User: Which surface does my minibinder cover on its target, a YdhG-like domain-containing protein from Bacteroides reticulotermitis?

Target: MITTDQYYTKFEEPLKGALLALRTYILHTDPAIREGVRYKIPFFYYKEWRLAFLWVKKKNIILGIISDYRLCPDGSKKDGMRMITIDPNEDFEIEIISRELNKQIALYKEASIQS

Starting binder: QERRLAREIMRDLAELIVEALEEHSDDIFDYVDDAFDRRVESDPNGPLSEDTQRRLMSAIADMLFRLDEVFGETSESELRRLAEARIDRFLRP

Backbone model:
């Protein structure tokens, strides 16, 4: 089993630094976010809800923002997942990333209140 | 036509996911991505647009997460039904 630290340290620059920065931004978005590993890649959860993953595809980073199926168990909504491609040699679109993460977390907070 | 090809690709990947979940669960994300890349590159009519490829990979990853969530609790026929529902939803305008 690979640990989260082992995942990040296996990459060379500029991927390693970019991944670590993204990890920090994601975790800083909300204190209830926690990190794990699934499918051999970093997975982020808001409490028990699936929130995001970081995945290296070739020379780019894919930030996936997950809409947990429990928000719509009957599957009536269109695909809610969003993949943001990040070039590790360029500045991050932090405002877009932060907005998408907070939007998803707000949905989870609302669903938790209704439960 | 691009829509018809997208449907065929999603069906191919759905079948691969259903078959692979038992033995490739730990590396299934990379496994599926590799299969997707090979499937797209093998198209005799040339590759899909980059935008369509990105939307397809997102839809396939969402389908993978949903099928994995219920794998082991659901019959193979129900897994196929769930996959088809997501394919239809992706292709709806």
């Amino acid at each position: 089993m690979i640990t989260t630290d082992q995942y990040y340290t296996k990459f060379e620059e500029p991927l390693k630094g970019a991944l670590l920065a993204l990890r920090t931004y994601i975790l800083h978005t909300d204190p209830a976010i926690r990190e794990g590993v699934r499918y051999k890649i970093p997975f982020f959860y808001y409490k028990e809800w699936r929130l995001a993953f970081l995945w290296v595809k070739k020379k780019n980073i894919i930030l996936g923002i997950i809409s947990d199926y429990r928000l719509c168990p009957d599957g009536s909504k269109k695909d809610g997942m969003r993949m943001i491609t990040i070039d590790p040699n360029e500045d991050f679109e932090i405002e877009i990333i932060s907005r998408e993460l907070n939007k998803q977390i707000a949905l989870y907070k609302e669903a938790s209140i209704q439960s | 036509q691009e829509r018809r090809l997208a449907r065929e690709i999603m069906r191919d990947l759905a079948e691969l996911i259903v078959e692979a979940l038992e033995e490739h669960s730990d590396d299934i994300f990379d496994y599926v991505d590799d299969a997707f890349d090979r499937r797209v590159e093998s198209d005799p009519n040339g590759p899909l647009s980059e935008d369509t490829q990105r939307r397809l990979m997102s839809a396939i990853a969402d389908m993978l997460f949903r099928l994995d969530e219920v794998f082991g609790e659901t019959s193979e026929s129900e897994l196929r039904r769930l996959a088809e529902a997501r394919i239809d939803r992706f292709l709806r305008p």

Model: It covers strands bearing aromatic residues and methionines, with nearby loops and a helix. Lysines and arginines border the patch. All structures and binding outcomes here come from computational models of the complex, not from measurements.

User: Binder Ala61 touches target Met81, and binder Phe65 rests against target Tyr39, Phe43, Phe53, Ile66 and Met81. Does A61S/F65N, in helix 3, weaken or strengthen the grip?

Model: It greatly weakens the predicted grip, leaving no reliable pose. Polar side chains probably suit this hydrophobic patch poorly, though their separate effects are unknown.

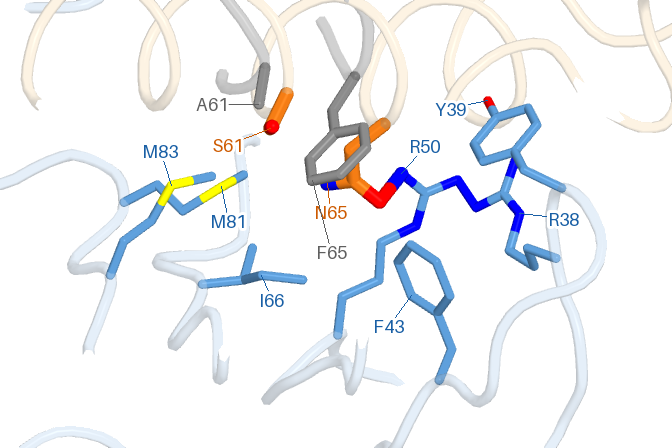
A61S/F65N near target Tyr39, Phe43 and Met81, with old side chains gray, new ones orange and target residues blue. These views use one predicted model apiece and draw its polar contacts as dashes; some don't hold up in repeat predictions, and the text doesn't count them.

User: Binder Asp37, in helix 2, pairs with target Lys57, and binder Met57, in helix 3, touches target Met83. Does D37E/M57I make binding less effective?

Model: No, it is predicted to be about equally effective. Glu37 keeps the salt bridge, which may explain the tolerance, while Ile57 only grazes Met83. The starting design remains the current lead.

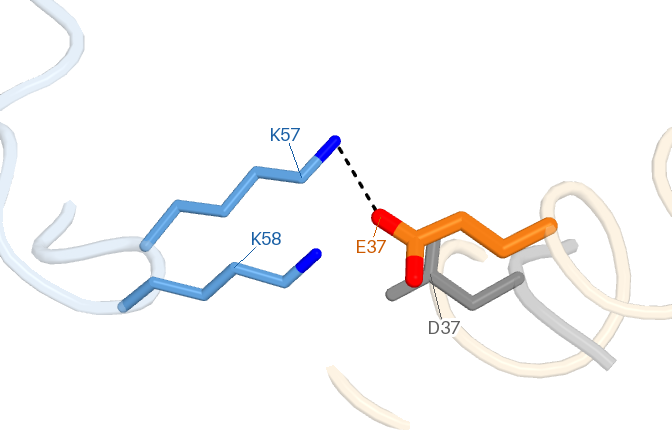
D37E beside target Lys57 and Lys58.

User: Binder loop residue Asp26 grazes target Tyr39 and Lys40. Binder Asp68, in helix 3, pairs with target Arg38 and hydrogen-bonds to Tyr39. What consequence does D26Y/D68E have?

Model: Predicted binding becomes weaker. Tyr26 leans on Lys40, while Glu68 keeps both partners and adds a salt bridge to target Arg50. These contacts don't explain the loss.

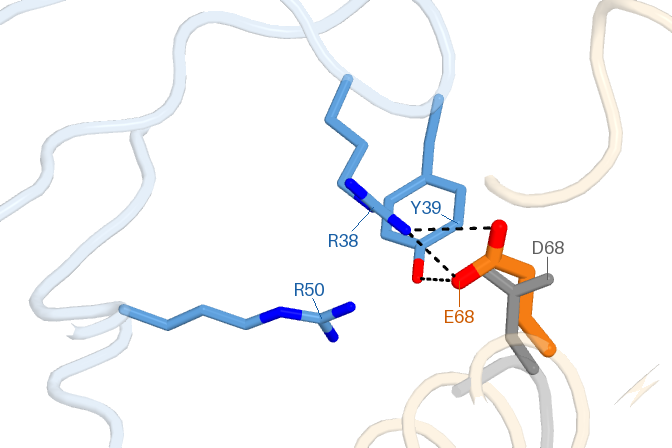
D68E with target Arg38, Tyr39 and Arg50.

User: In binder helix 3, Arg54 brushes target Thr85, and Phe65 occupies the aromatic patch. Good or bad for binding: R54Q/F65E?

Model: Very bad, by prediction. No dependable pose emerges, plausibly because a charge replaces the ring among hydrophobic residues, although R54Q may contribute.

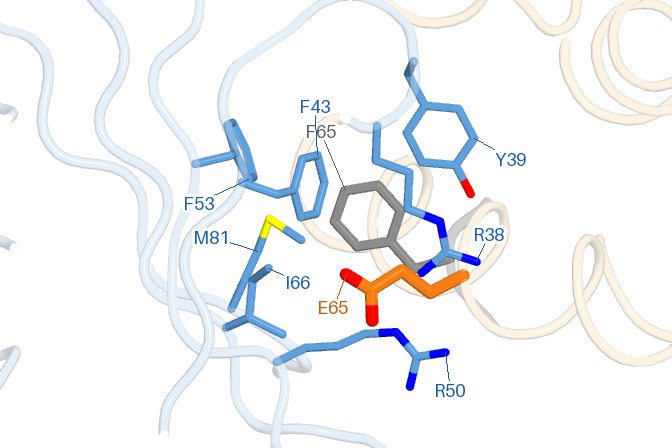
F65E among target Tyr39, Phe43, Phe53 and Met81.

User: Binder Arg66, in helix 3, touches target Tyr69. Binder Arg89, in helix 4, lies along target Gly75 to Lys78, hydrogen-bonding to the backbone. Do you estimate that R66F/R89S strengthens, weakens or preserves binding?

Model: It roughly preserves it, by the computed estimate. Phe66 still touches Tyr69, Ser89 keeps the Gly75 hydrogen bond, and binder Ser58 gains contacts with target Gly80 and Met81. Neither arginine seems essential here, but the current lead stays.

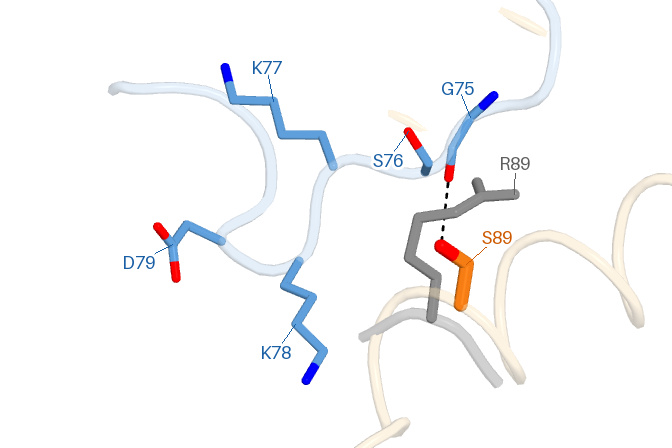
R89S beside target Gly75 through Asp79.

User: Would D37P/R89Y, replacing the binder's Asp37 at target Lys57 and its Arg89 along that same stretch, bind better or worse than the current lead?

Model: Far worse in the prediction, with no trustworthy pose. Proline may disrupt helix 2, though the tyrosine's effect can't be separated.

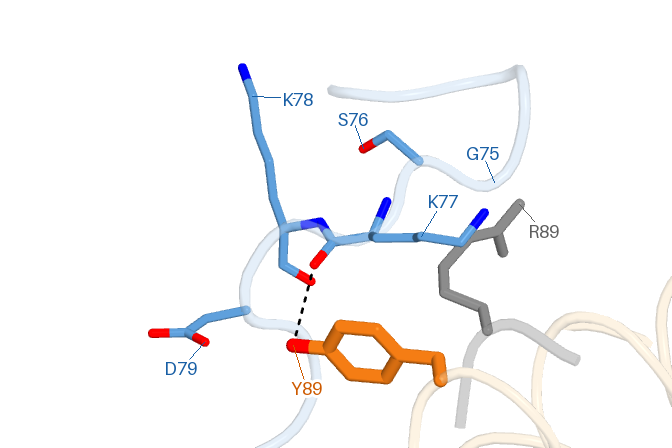
R89Y with target Gly75 through Asp79.

User: Binder Asp62, in helix 3, scarcely reaches target Met81. Does D62L weaken or strengthen the grip?

Model: It strengthens the modelled grip. Leu62 settles against target Asp79, Gly80 and Met81, while binder Glu69 and Arg86 gain salt bridges to target Arg70 and Asp79, respectively. Leucine probably helps by covering methionine and removing a negative charge near Asp79. This variant becomes the current lead.

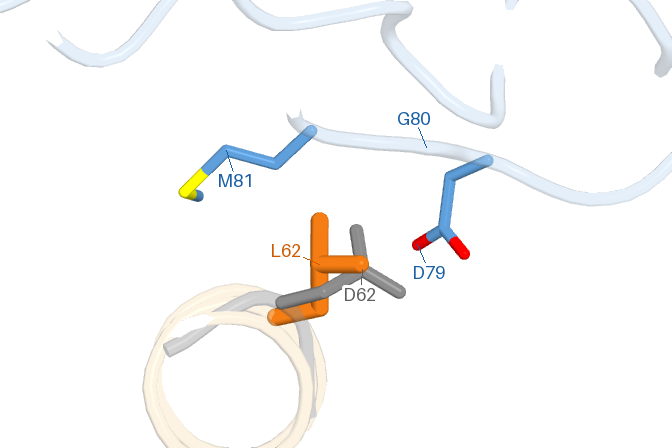
D62L beside target Asp79, Gly80 and Met81.

User: Binder Ala61 sits against target Met81. Does A61E make binding less effective?

Model: Yes, far less effective, by prediction. Glu61 reaches target Met83 as well, but binder Asp37 loses its bridge to target Lys57. Burying a carboxylate against methionines likely costs more than the added contact returns.

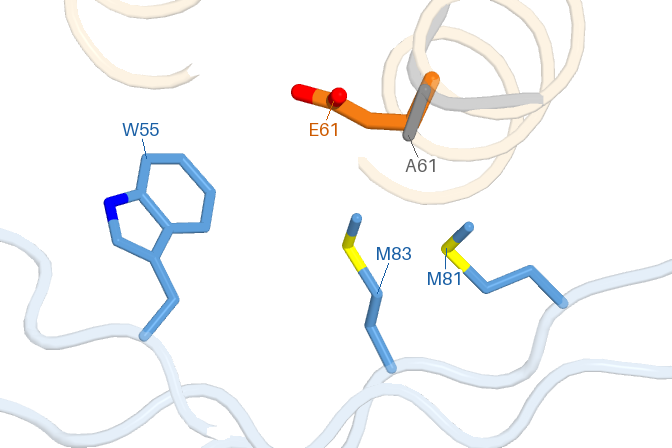
A61E near target Trp55, Met81 and Met83.

User: Binder Asp68 holds target Arg38 and Tyr39, while Arg92, in the binder's tail, now has no steady partner. What does D68N/R92Y do to binding?

Model: Computed binding becomes much weaker. Asn68 keeps the Tyr39 hydrogen bond but loses the Arg38 salt bridge, and Tyr92 finds no lasting contact. The missing charge is the likelier cause, though this pair can't establish that.

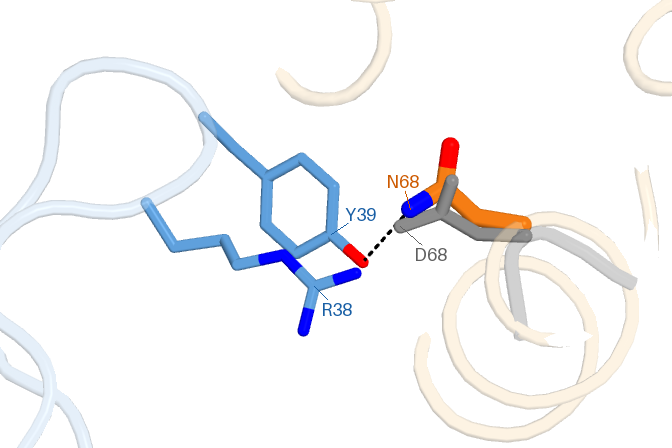
D68N beside target Arg38 and Tyr39.

User: Binder Asp33, in helix 2, touches target Trp55 and pairs with target Lys57, while binder Phe65 fills the aromatic patch. Good or bad for binding: D33G/F65R?

Model: Very bad in the model. The binder shifts, both new residues make only glancing contact, and binder Leu62 leaves target Gly80 and Met81. Glycine may loosen the helix, and arginine probably fits poorly in a hydrophobic site edged with positive charge.

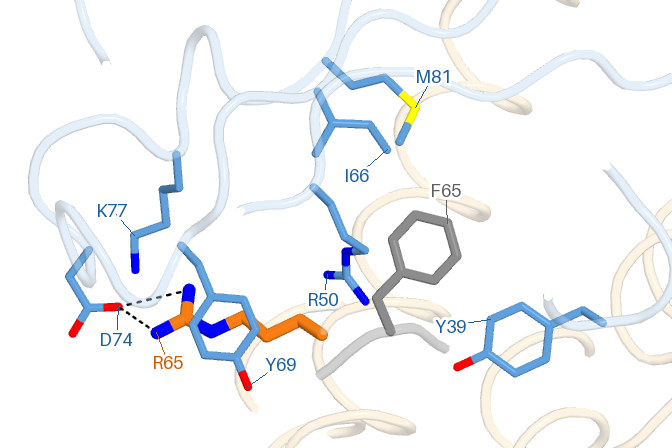
F65R near target Tyr39, Arg50, Tyr69 and Lys77.

User: Does D68S alone, replacing the binder's partner for target Arg38 and Tyr39, strengthen, weaken or preserve binding?

Model: It weakens it greatly, by the computed estimate. Ser68 still touches Tyr39, but both the salt bridge and the hydrogen bond disappear. Together with the asparagine variant, this suggests that the carboxylate matters.

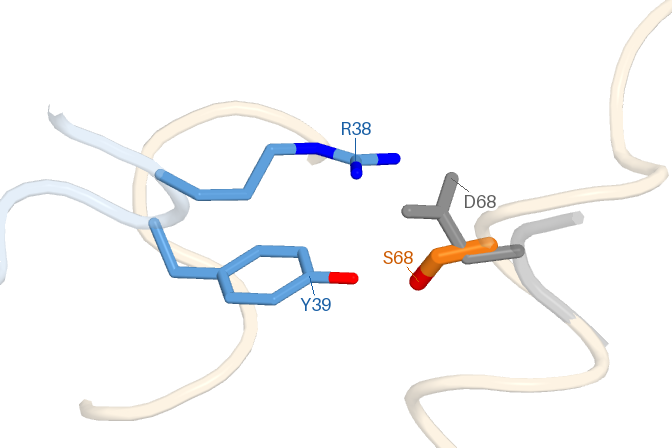
D68S with target Arg38 and Tyr39.

User: Binder Ile28, in helix 2, touches target Tyr39, part of the patch under binder Phe65. Would I28Y/F65L bind better or worse than the current lead?

Model: It is predicted to bind far worse. Tyr28 keeps the Tyr39 contact, and Leu65 meets target Tyr39, Phe43, Ile66 and Met81 but not Phe53. Leucine may fill the site less well than a ring, though Tyr28 could share responsibility.

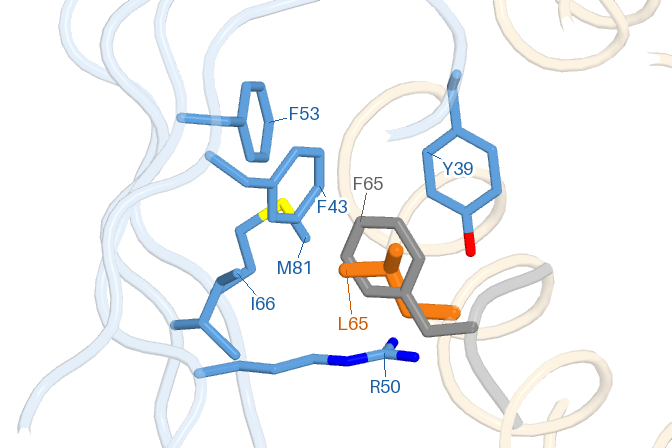
F65L among target Tyr39, Phe43, Phe53 and Ile66.

User: Binder Leu62 covers target Asp79 to Met81, next to binder Phe65 on the aromatic patch. Does L62F/F65N weaken or strengthen the grip?

Model: It sharply weakens the predicted grip, and no reliable pose remains. A ring at position 62 apparently cannot make up for losing the one at 65.

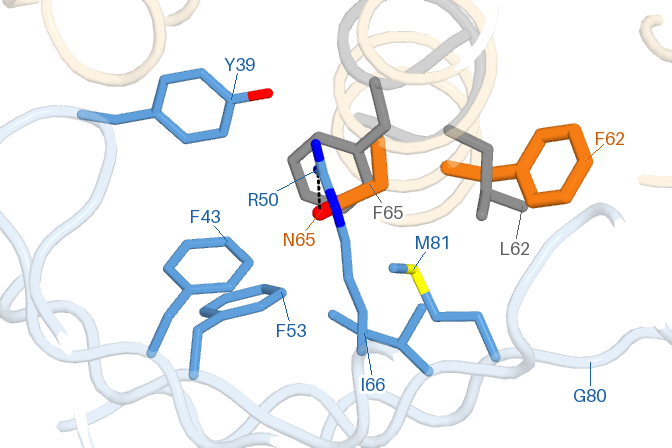
L62F/F65N near target Tyr39, Phe43, Gly80 and Met81.

User: Does L62F alone, at that contact with target Asp79 to Met81, make the binder less effective?

Model: Yes, much less effective in the model. Phe62 touches Gly80 and Met81 but not Asp79, and binder Glu69 loses its bridge to target Arg70. Despite some new contacts elsewhere, the ring is probably too bulky here.

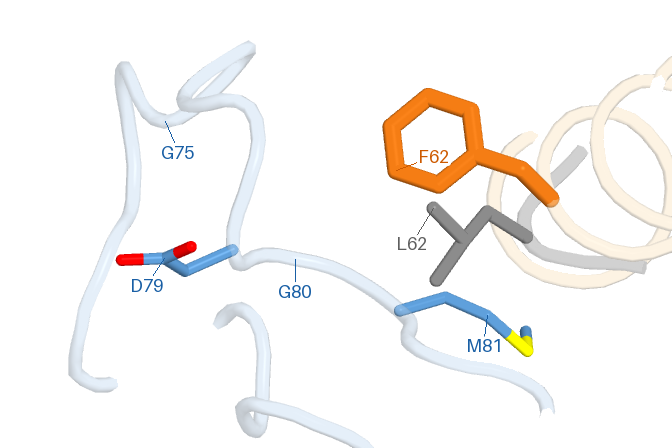
L62F beside target Asp79, Gly80 and Met81.

User: Binder Arg54 now lacks a steady contact, and binder Ala61 touches target Met81. What consequence does R54L/A61I have?

Model: Predicted binding becomes stronger. Leu54 reaches target Met83 and Ile61 stays against Met81, although binder Asp30 loses its hydrogen bond to target Trp55. More nonpolar surface over the methionines is a plausible reason, with neither substitution isolated. Both carry forward into the current lead.

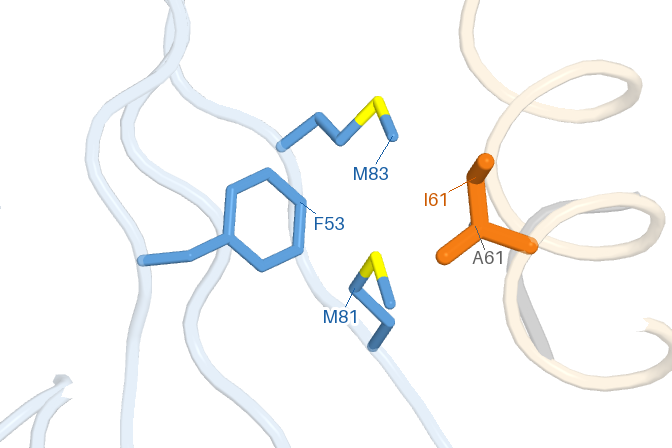
A61I near target Phe53, Met81 and Met83.

User: Binder Asp26 now shares a backbone hydrogen bond with target Lys40, and binder Met57 touches target Trp55 and Met83. Good or bad for binding: D26E/M57L?

Model: Good, by prediction. Glu26 lies against Lys40, and Leu57 keeps both partners while adding target Lys57. Binder Asp27 and Glu41 gain salt bridges to target Lys40 and Lys58, respectively. The pair may seat the binder better against the basic rim, and this variant becomes the current lead.

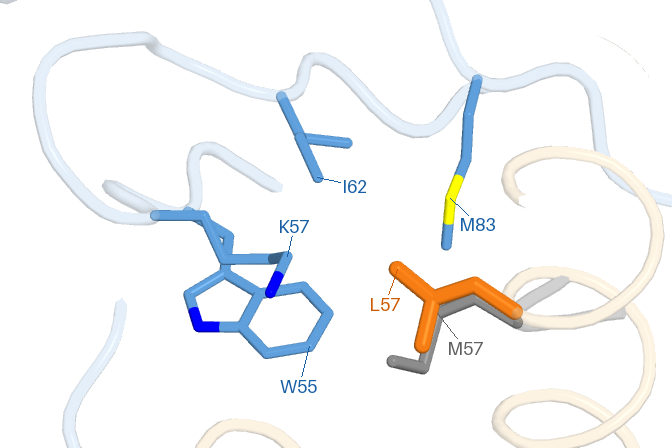
M57L with target Trp55, Lys57 and Met83.

User: With binder Glu26 against target Lys40 and binder Asp37 paired with target Lys57, does E26A/D37N strengthen, weaken or preserve binding?

Model: It weakens it, by the computed estimate. Ala26 still touches Lys40, but Asn37 loses the salt bridge, and binder Glu41 loses its own to target Lys58. Removing acids probably reduces attraction to these lysines.

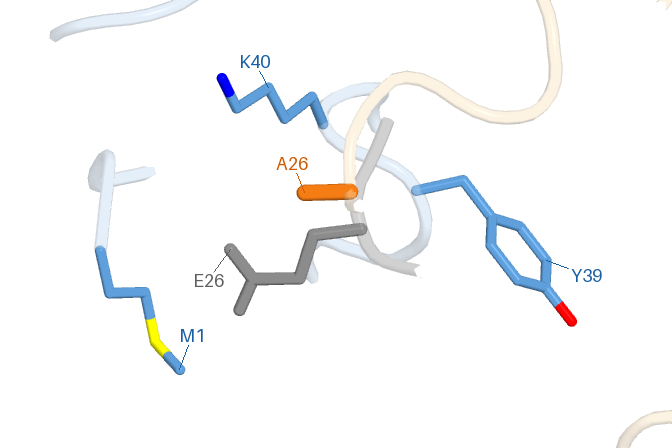
E26A near target Met1, Tyr39 and Lys40.

User: Binder Glu69, in helix 3, pairs with target Arg50 and hydrogen-bonds to target Tyr69. Would E69I bind better or worse than the current lead?

Model: Worse, in the prediction. Ile69 still touches Tyr69 but makes neither polar interaction, which likely explains the decline. Binder Ser58 and Phe65 also lose their packing against target Met81.

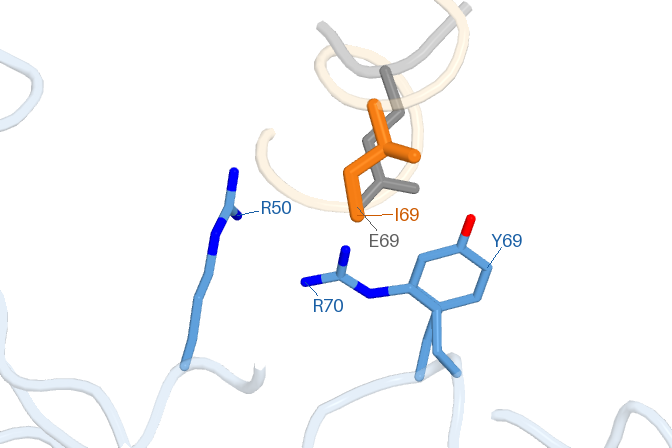
E69I beside target Arg50, Tyr69 and Arg70.

User: Which design is best overall?

Model: The one carrying D26E/R54L/M57L/A61I/D62L, which is predicted to bind far better than the start, with a confidently modelled interface.

Final binder: QERRLAREIMRDLAELIVEALEEHSEDIFDYVDDAFDRRVESDPNGPLSEDTQLRLLSAIILMLFRLDEVFGETSESELRRLAEARIDRFLRP

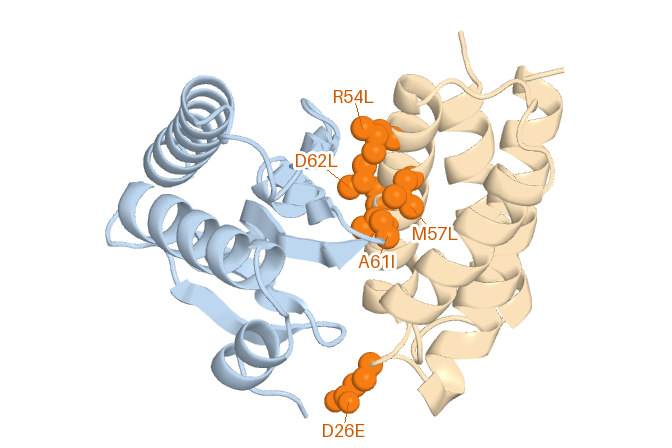
The final complex, with the target pale blue, the binder pale orange and side chains that differ from the start as orange spheres.

User: What does this target want from a binder?

Model: The predictions favor a hydrophobic center with acidic edges. Binder Phe65 sits against target Tyr39, Phe43, Ile66 and Met81, and every variant replacing it fares far worse, though each carries a second substitution. Binder Phe29, never varied, covers target Tyr39, Ile41, Phe53 and Trp55. Around target Met81 and Met83, aliphatic side chains are favored: binder Leu62 most clearly, and Leu54, Leu57 and Ile61 on evidence from paired substitutions.

At the rim, the predictions favor binder Asp68 facing target Arg38 and binder Glu69 facing target Arg50. Acids at binder positions 27, 33, 37 and 41 meet target Lys40, Lys57 and Lys58.

They argue against glutamate at binder position 61, phenylalanine at 62, losing the ring at 65 and neutralizing 68 or 69. Proline or glycine in helix 2 also looks risky, though neither is tested alone.